# Shaping an antibody Fv against a helix-turn-helix protein

The target is the helix-turn-helix type 11 domain-containing protein from Segatella copri.

Target sequence: MAINQLNKYVWLVETIHRAKKRGGITLKEIQSRWLDSDLSEGTELSRRTFINNIHSIEELFEINIECGSGYRYNIEYGDCFEEGSTRSWCSR

Starting Fv, with heavy (HC) and light (LC) chains each numbered sequentially: VH: EVQLQQSGPVLVKPGASVKISCKASGYTFTRGFIHWVRQSNGKSLEWIGRIRPYNGKTSYKHNFKDKASLTVDKSSSTAYMELHSLTSEDSAVYYCARRFLAYWGQGTTLTVSS VL: QAVVTQESALTTSPGETVTLTCRSSTGAITEDDNANWVQEKPDHLFTGLIAGTNIRLPGVPARFSGSLIGDKAALTITGAQTEDEAIYFCALFTDGLVVFGGGTKLTVL

Co-folded model of the target and the binder:
């Protein structure tokens, strides 16, 4: 339960982070990748669950996730930036 | 150490407006949210709203949309809550809080006395 | 808007395990409701304990744990201490809003 939820949060952050160079990622694209991931175990990611998870991520990891033009999500990491994996960046 | 330092107690008459400040230190102010909460009569807590300092976007509980206005000043790492058209029912202790309500300011007592 | 209900008061003794609960009028509380637990001690001293259902916040003693039990969120204090006498609020972070419960007064005798 708790481990799976944190793994889901890390997966969401990494997925959005990897899309930064392409101008962000839409919810539909996130949902498609989620279903293809092992973490989903075939369970869909609803819009409601996604929005609540994003808010939790922002609170816990103290990062900003903005929805911009074209309904594309992007991350601003603040001063927790380090080169490398997202997990290393947001350990606080 | 993270701190949220609030402005001092306020005594005003009905109909007034007041502005309560919440100065943040010990973390990056533009990360996450600042929440505002009030406690009336020593027990019940009411969430008023939150602001994202990064871009100033706000969300309010419906019954506070016309009562409260949340702003930030990024250059001073300070969040503000302005309360409008005060009545005696607005007398309470007002708090700012952050990071899933982990860290709270010391509270600002507002007394609205006729 | 959801109504969040907690026990008004509970009494326990030092060393005992006590569980406080939090229920939503809109249905079962899930991990997506992000149940939080906050402690209020005298002189308006508020401290967050648990976030995201079961994540213990920094500096919080290990005797505090959060979980989902049936349809409810729960705060369990394993081995209660006299300094745990306080008011405990749950808060649900869901759908862009935060909804507080009414608070549980815990007495440790």
């Amino acid at each position: 339960m708790a481990i799976n939820q944190l793994n889901k949060y890390v997966w969401l952050v990494e997925t959005i982070h990897r899309a930064k160079k392409r101008g962000g990622i839409t919810l539909k694209e996130i949902q498609s990748r989620w279903l293809d991931s092992d973490l989903s175990e075939g369970t869909e990611l609803s819009r409601r669950t996604f929005i609540n998870n994003i808010h939790s991520i922002e609170e816990l990891f103290e990062i900003n996730i903005e929805c911009g033009s074209g309904y594309r999500y992007n991350i601003e990491y603040g001063d927790c930036f380090e080169e490398g994996s997202t997990r290393s960046w947001c350990s606080r | 150490e993270v701190q949220l330092q609030q402005s001092g107690p306020v005594l005003v008459k009905p109909g007034a407006s007041v502005k309560i400040s919440c100065k943040a230190s010990g973390y990056t102010f533009t990360r996450g949210f600042i929440h505002w909460v009030r406690q009336s009569n020593g027990k019940s807590l009411e969430w008023i709203g939150r602001i994202r300092p990064y871009n100033g976007k706000t969300s309010y509980k419906h019954n506070f949309k016309d009562k409260a206005s949340l702003t930030v000043d990024k250059s001073s790492s300070t969040a503000y809550m302005e309360l409008h058209s005060l009545t005696s029912e607005d007398s309470a202790v007002y708090y700012c809080a952050r990071r899933f309500l982990a860290y709270w300011g010391q509270g600002t007592t507002l007394t609205v006395s006729s | 808007q959801a109504v969040v209900t907690q026990e008004s008061a509970l009494t326990t003794s030092p060393g005992e395990t006590v569980t406080l609960t939090c229920r939503s009028s809109t249905g079962a509380i899930t991990e997506d409701d992000n149940a939080n637990w906050v402690q209020e001690k005298p002189d308006h001293l508020f401290t967050g304990l648990i976030a995201g259902t079961n994540i213990r916040l920094p500096g919080v003693p290990a005797r505090f744990s959060g979980s989902l039990i049936g349809d409810k969120a729960a705060l369990t204090i394993t081995g209660a201490q006299t300094e745990d006498e306080a008011i405990y609020f749950c808060a649900l972070f869901t759908d862009g809003l935060v909804v507080f419960g009414g608070g549980t007064k815990l007495t440790v005798l």

Every structure and binding outcome here comes from prediction, and none has been measured.

## The CDR3 loops and their neighbours

Q: What happens when the starting Fv takes HC F100L with LC D33T/A51I/D95R?

A: Predicted binding is weaker, so the starting Fv remains the parent sequence. In CDR-L3, LC Asp95 forms a salt bridge with target Arg48, and arginine replaces that attraction with neighbouring positive charges. In CDR-H3, HC Leu100 still meets target Glu59 and Leu60 but lacks phenylalanine's packing against Ser56. LC Ile51, in the framework, gains packing on target Leu60, while LC Thr33 has no lasting contact. Charge repulsion is a plausible cause, though no substitution is isolated.

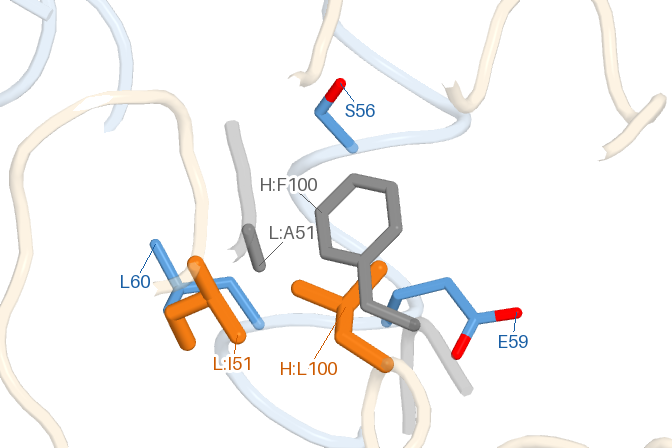
HC F100L and LC A51I beside target Ser56, Glu59 and Leu60, with old side chains gray, new ones orange and target residues blue. In every panel, a dashed line is a polar contact in that particular model; the description keeps to bonds found in a majority of the models.

Q: How does HC T28N/F100Y with LC D32N/D95N fare?

A: It ranks better and becomes the parent sequence. HC Tyr100 keeps the ring against the target helix at Ser56, Glu59 and Leu60, and adds a hydrogen bond to Ser56, which loses its bond to LC Asn34. LC Asn32 retains the hydrogen bond to target Thr49 and also rests against Asn52, while HC Asn28 just brushes target Asp79. LC Asn95 gives up the salt bridge to target Arg48, so that pairing appears dispensable here. Any of the four substitutions could contribute to the gain.

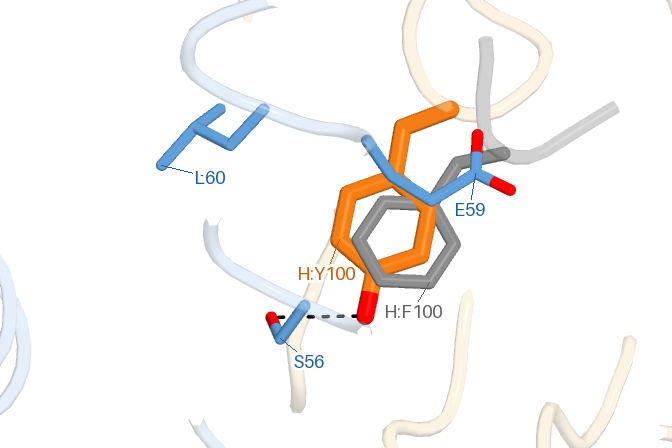
HC F100Y with target Ser56, Glu59 and Leu60.

## The heavy-chain loops around target Glu59 and Glu62

Q: What does HC G32D/F33V/H35Y/Y100F do?

A: This mutant is far less likely to bind, by the model, and has no reliable pose. In the parent sequence, CDR-H1 lays HC Phe33 against target Glu58 and Glu59, and HC His35 hydrogen-bonds to that same Glu59. Valine offers less surface, tyrosine needs more room than histidine, and HC Asp32 would bring negative charge to an acidic patch. The HC Tyr100 hydroxyl also goes, leaving several possible causes.

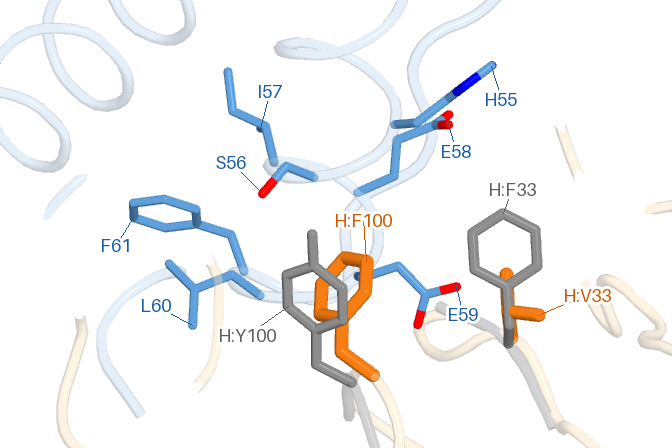
HC F33V/Y100F laid onto the parent sequence's pose, along target His55 to Phe61.

Q: And HC G32S/Y54D/R99A with LC N54S?

A: Computed binding drops sharply, and the model cannot place the Fv with confidence. Alanine removes the HC Arg99 side chain, where the parent sequence bonds to the backbone of target Leu60 and leans on Glu62. Aspartate replaces the HC Tyr54 ring beside target Asn64, possibly meeting repulsion from the acidic surface. HC Gly32 and LC Asn54 only graze the target beforehand, but their substitutions may matter too.

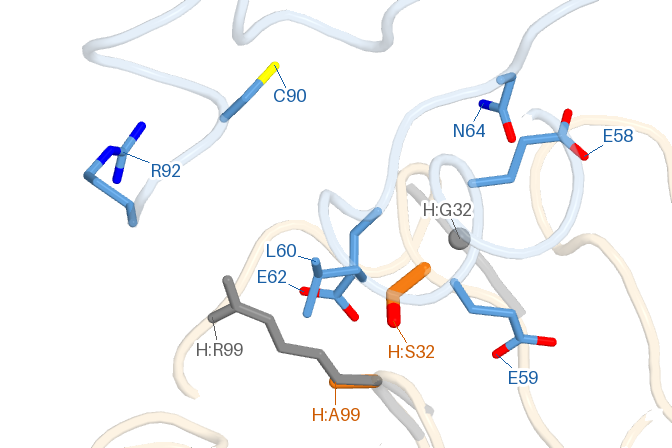
HC G32S/R99A superimposed on the parent sequence's pose, near target Glu58, Leu60, Glu62 and Asn64.

Q: What comes of HC R99N alone?

A: Predicted binding is stronger, and this mutant becomes the parent sequence. Asparagine keeps arginine's contacts with target Leu60 and Glu62 and adds a hydrogen bond to the Glu59 backbone, although HC Tyr100 loses its own backbone bond to that residue. HC Thr30 and Tyr54 gain contact with target Asp79, and HC Arg31 no longer sits close to the like-charged target Arg92. A short amide may suit this stretch of backbone better than a long, charged side chain.

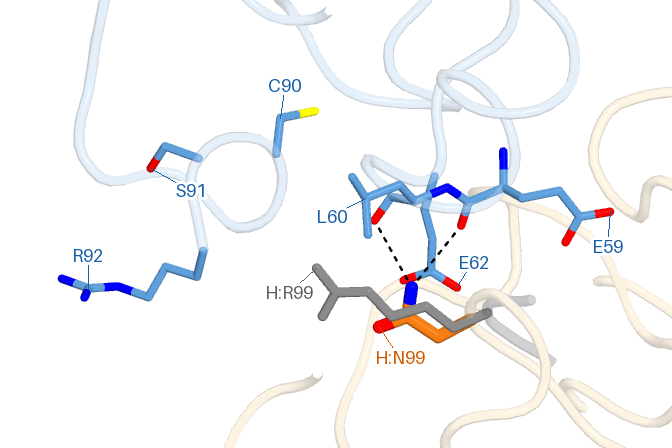
HC R99N with target Glu59, Leu60, Glu62 and Arg92.

## CDR-L2 and the target's N-terminus

Q: How does LC T53W compare with the parent sequence?

A: It scores far below it. Threonine has no stable target contact, whereas tryptophan reaches target Met1. Elsewhere, LC Asn32 loses its hydrogen bond to target Thr49 and its packing on Asn52, and LC Ile55 leaves target Tyr9. New contacts include a salt bridge from HC Lys57 to target Glu66. The bulky ring may shift the Fv, costing more than it adds.

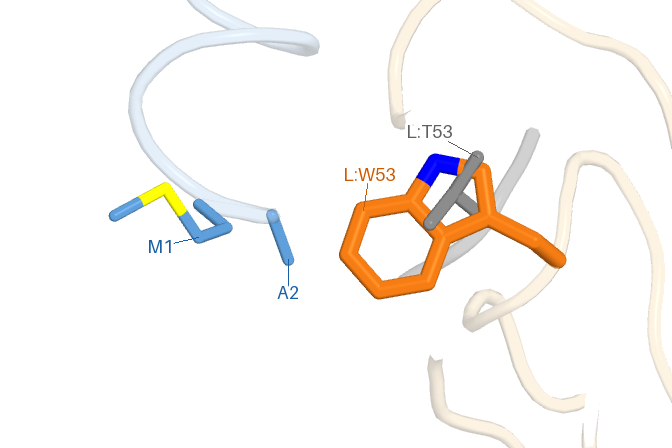
LC T53W beside target Met1 and Ala2.

## Across the heavy- and light-chain loops

Q: What follows from HC F33A/Y100F with LC E31D/N34V?

A: The mutant ranks far worse, with no dependable pose. Alanine strips away the HC Phe33 ring that covers target Glu58 and Glu59, and aspartate shortens LC Glu31, which rests on target Gln5. Phenylalanine and valine cannot supply the side-chain hydrogen bonding of HC Tyr100 to target Ser56 or LC Asn34 to target Tyr9. Losses on both chains may add up.

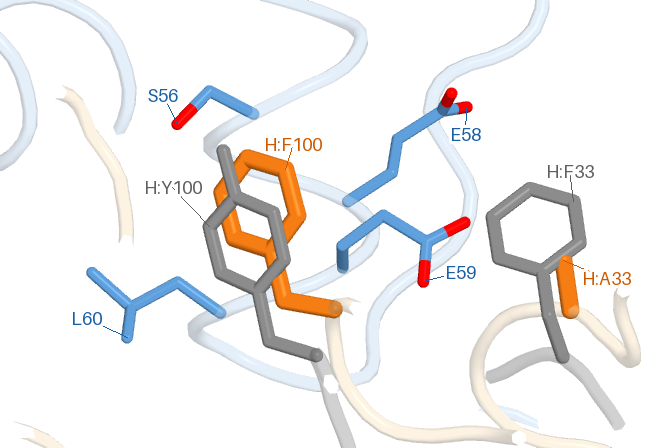
HC F33A/Y100F with target Ser56, Glu58, Glu59 and Leu60.

Q: Where does HC T30S/R52H/Y54G with LC G52P land?

A: Far below the parent sequence, and its placement is uncertain. In CDR-H2, HC Arg52 pairs with target Glu58 and hydrogen-bonds to Asn64 and the Ile63 backbone, a network that the shorter, mostly neutral histidine probably cannot hold. Glycine removes the HC Tyr54 ring from target Glu76, Gly78 and Asp79. Serine trims HC Thr30 beside target Asp79, and proline may distort CDR-L2. Their separate effects are unknown.

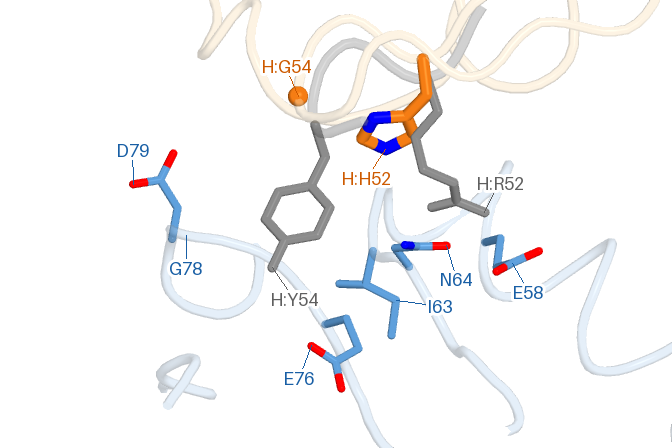
HC R52H/Y54G near target Glu58, Asn64, Glu76 and Asp79.

Q: What about HC N99L/Y100F with LC N34A/N54I?

A: Predicted binding is much weaker, and no convincing complex emerges. Every substitution removes a polar group. In the parent sequence, HC Asn99 bonds to the target backbone, HC Tyr100 to target Ser56 and LC Asn34 to target Tyr9, while LC Asn54 touches target Ala2. Nonpolar side chains presumably cannot make up for the lost hydrogen bonding.

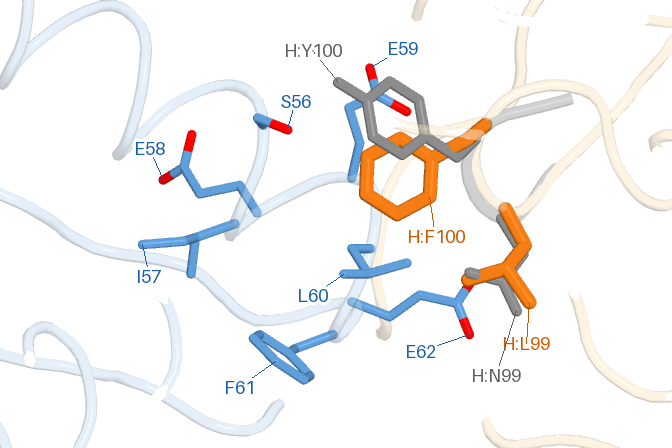
HC N99L/Y100F laid onto the parent sequence's pose, along target Ser56 to Glu62.

Q: What is the effect of LC A35V, in CDR-L1?

A: Computed binding falls steeply, leaving no trustworthy pose. LC Ala35 has no regular contact with the target, so contacts do not explain the result. The branched valine might crowd the loop's base and disturb the adjacent LC Asn34.

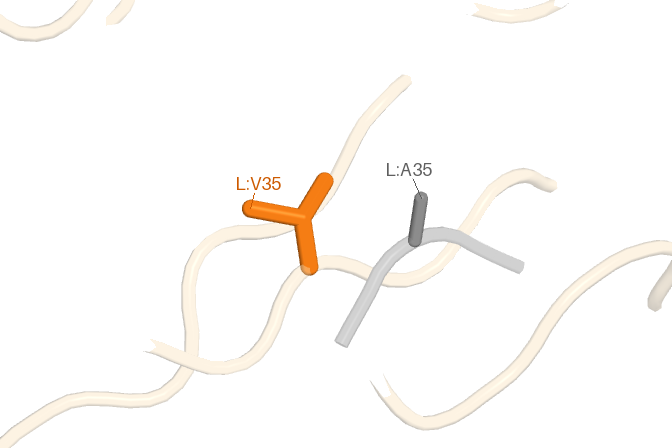
LC A35V, with no target residue near enough to draw.

Q: How does HC Y100F behave by itself?

A: It ranks far worse. Phenylalanine still lies against target Ser56, Glu59 and Leu60 and regains a backbone bond to Glu59, but its side chain cannot hydrogen-bond to Ser56, which pairs with LC Asn34 instead. HC Thr30 swaps its hydrogen bond from target Asp79 to Asn64, and HC Arg31 loses its bonds to the backbone of target Phe61 and Glu62. This mutant isolates the hydroxyl, which seems to help seat the heavy chain. Its loss may also have hurt the earlier mutants containing Y100F.

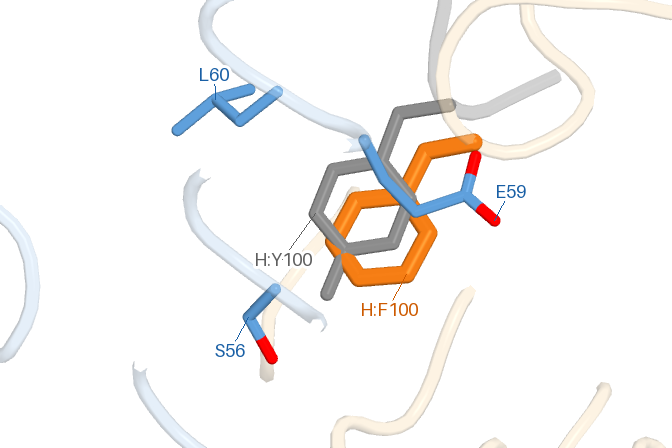
HC Y100F with target Ser56, Glu59 and Leu60.

Q: What does the model make of HC N28R/T30Y/R52M/Y100H?

A: It finds binding far less likely and settles on no clear pose. Methionine lacks the charge and donors that HC Arg52 offers target Glu58 and Asn64. Histidine is polar, but may be too short to replace HC Tyr100 at target Ser56. HC Arg28 and Tyr30 would also add bulk near target Asp79, so the cause cannot be assigned.

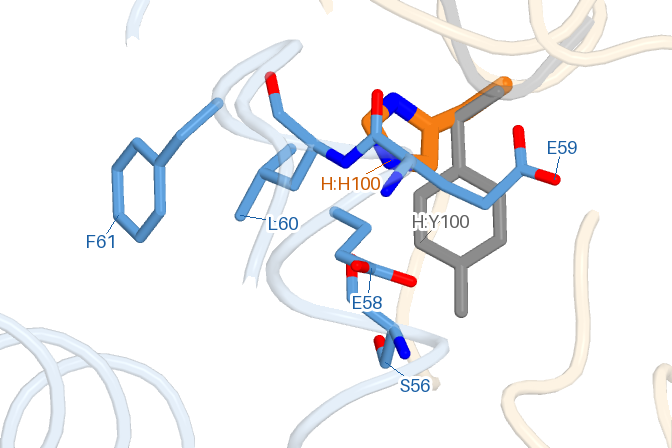
HC Y100H superimposed on the parent sequence's pose, near target Ser56, Glu59 and Leu60.

Q: And HC G32L/Y100R with LC E31D/G52W?

A: This mutant scores far below the parent sequence and lacks a credible pose. Both glycines lie at the target's surface, HC Gly32 by target Glu58 and Glu62 and LC Gly52 by target Gln5 and Ser56, so large side chains may not fit. Arginine also removes the HC Tyr100 ring, and LC Asp31 has less reach toward target Gln5.

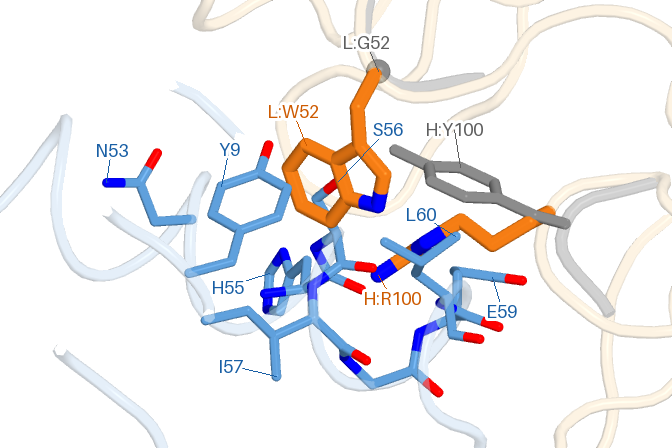
LC G52W and HC Y100R laid onto the parent sequence's pose, near target Tyr9, Ser56, Glu59 and Leu60.

Q: What happens with HC L101R, in CDR-H3?

A: Predicted binding is far weaker. Leucine makes no sustained target contact, and arginine only skims target Glu59. HC Arg52 and Lys57 gain salt bridges to target Glu66, but packing is lost between HC Thr30 and target Asp79 and between HC Arg52 and target Asn64. Leucine may support the loop from within, where a charge would be awkward.

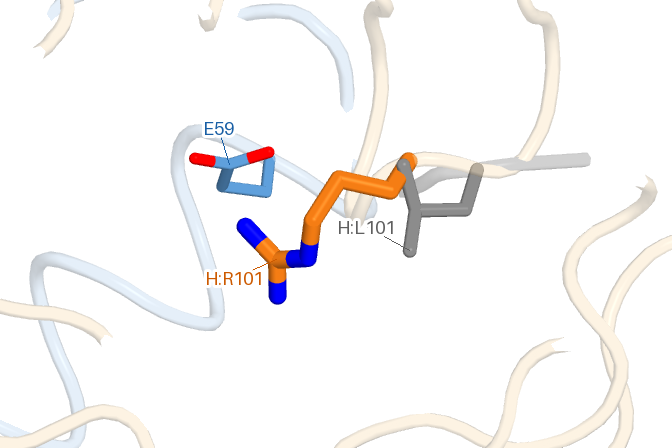
HC L101R beside target Glu59.

## The light-chain face

Q: How does LC N54I, in CDR-L2, fare alone?

A: It ranks far worse. Isoleucine touches target Ala2 just as asparagine does, so the local contact offers no explanation. Backbone hydrogen bonds appear elsewhere, while LC Asn32 comes away from target Asn52 and LC Ile55 from target Tyr9. LC T53W loses the same packing, which suggests that it matters.

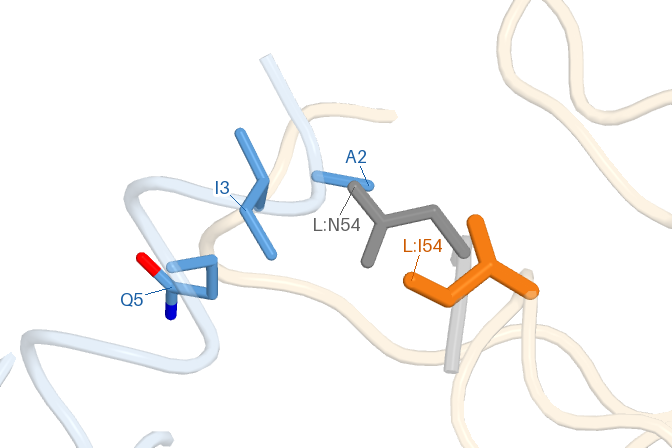
LC N54I with target Ala2, Ile3 and Gln5.

Q: What does LC N34V do on its own?

A: Computed binding goes down sharply, and the pose becomes unreliable. In CDR-L1, LC Asn34 hydrogen-bonds to target Tyr9. Valine is similar in size but branched and nonpolar, so the lost bond or altered shape is probably responsible. The earlier mutant containing both LC N34V and HC Y100F thus carries substitutions that are each costly alone.

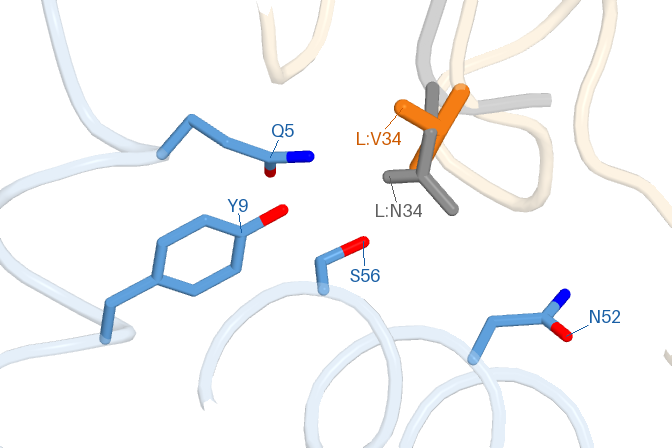
LC N34V among target Gln5, Tyr9, Asn52 and Ser56.

Q: What results from LC F93K, in CDR-L3?

A: By the model, the mutant is much less likely to bind, with no well-defined pose. LC Phe93 lies against target Glu59. Lysine could in principle pair with that glutamate, but the site seems to need the ring's flat surface, which may also support the surrounding loops.

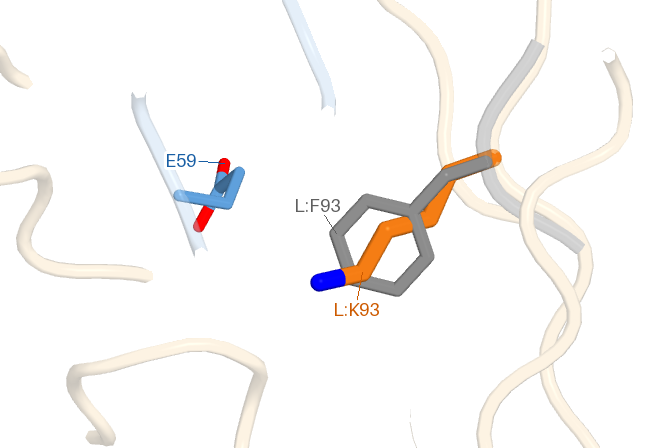
LC F93K superimposed on the parent sequence's pose, beside target Glu59.

## The whole interface

The best design carries HC T28N/R99N/F100Y and LC D32N/D95N. It ranks far better than the starting Fv, and its interface is predicted with moderate confidence.

Final sequence: VH: EVQLQQSGPVLVKPGASVKISCKASGYNFTRGFIHWVRQSNGKSLEWIGRIRPYNGKTSYKHNFKDKASLTVDKSSSTAYMELHSLTSEDSAVYYCARNYLAYWGQGTTLTVSS VL: QAVVTQESALTTSPGETVTLTCRSSTGAITENDNANWVQEKPDHLFTGLIAGTNIRLPGVPARFSGSLIGDKAALTITGAQTEDEAIYFCALFTNGLVVFGGGTKLTVL

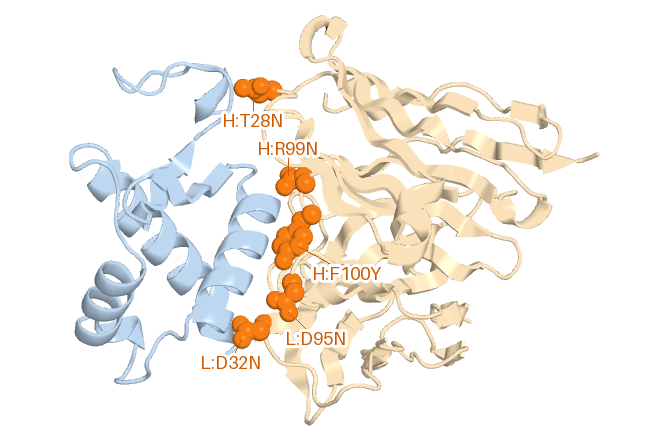
The final complex, with the target pale blue, the binder pale orange and side chains that differ from the start as orange spheres.

The predictions favor a binder centred on target Ser56 to Glu62. The clearest preferences are tyrosine at HC 100, which combines ring packing with a hydrogen bond, and asparagine at HC 99, which bonds to the target backbone. Around target Glu59, they favor an aromatic ring at LC 93, alongside HC Phe33 and His35. Toward the target's N-terminal helix, they favor keeping LC Asn34 and Asn54 and the packing of LC Ile55.

The acidic surface is met by HC Arg52 at target Glu58, HC Arg98 at target Glu62, and HC Thr30, Tyr54 and Lys74 at target Asp79. These, like HC Phe33 and His35, are never changed alone, so their importance is less certain.

The predictions disfavor replacing hydrogen-bonding side chains with nonpolar ones, or adding positive charge merely because a glutamate is near. They also argue against bulk at LC 35 and LC 53 and charge at HC 101, even though the original residues there make no steady contact with the target. More tentatively, they favor leaving glycine at HC 32 and LC 52.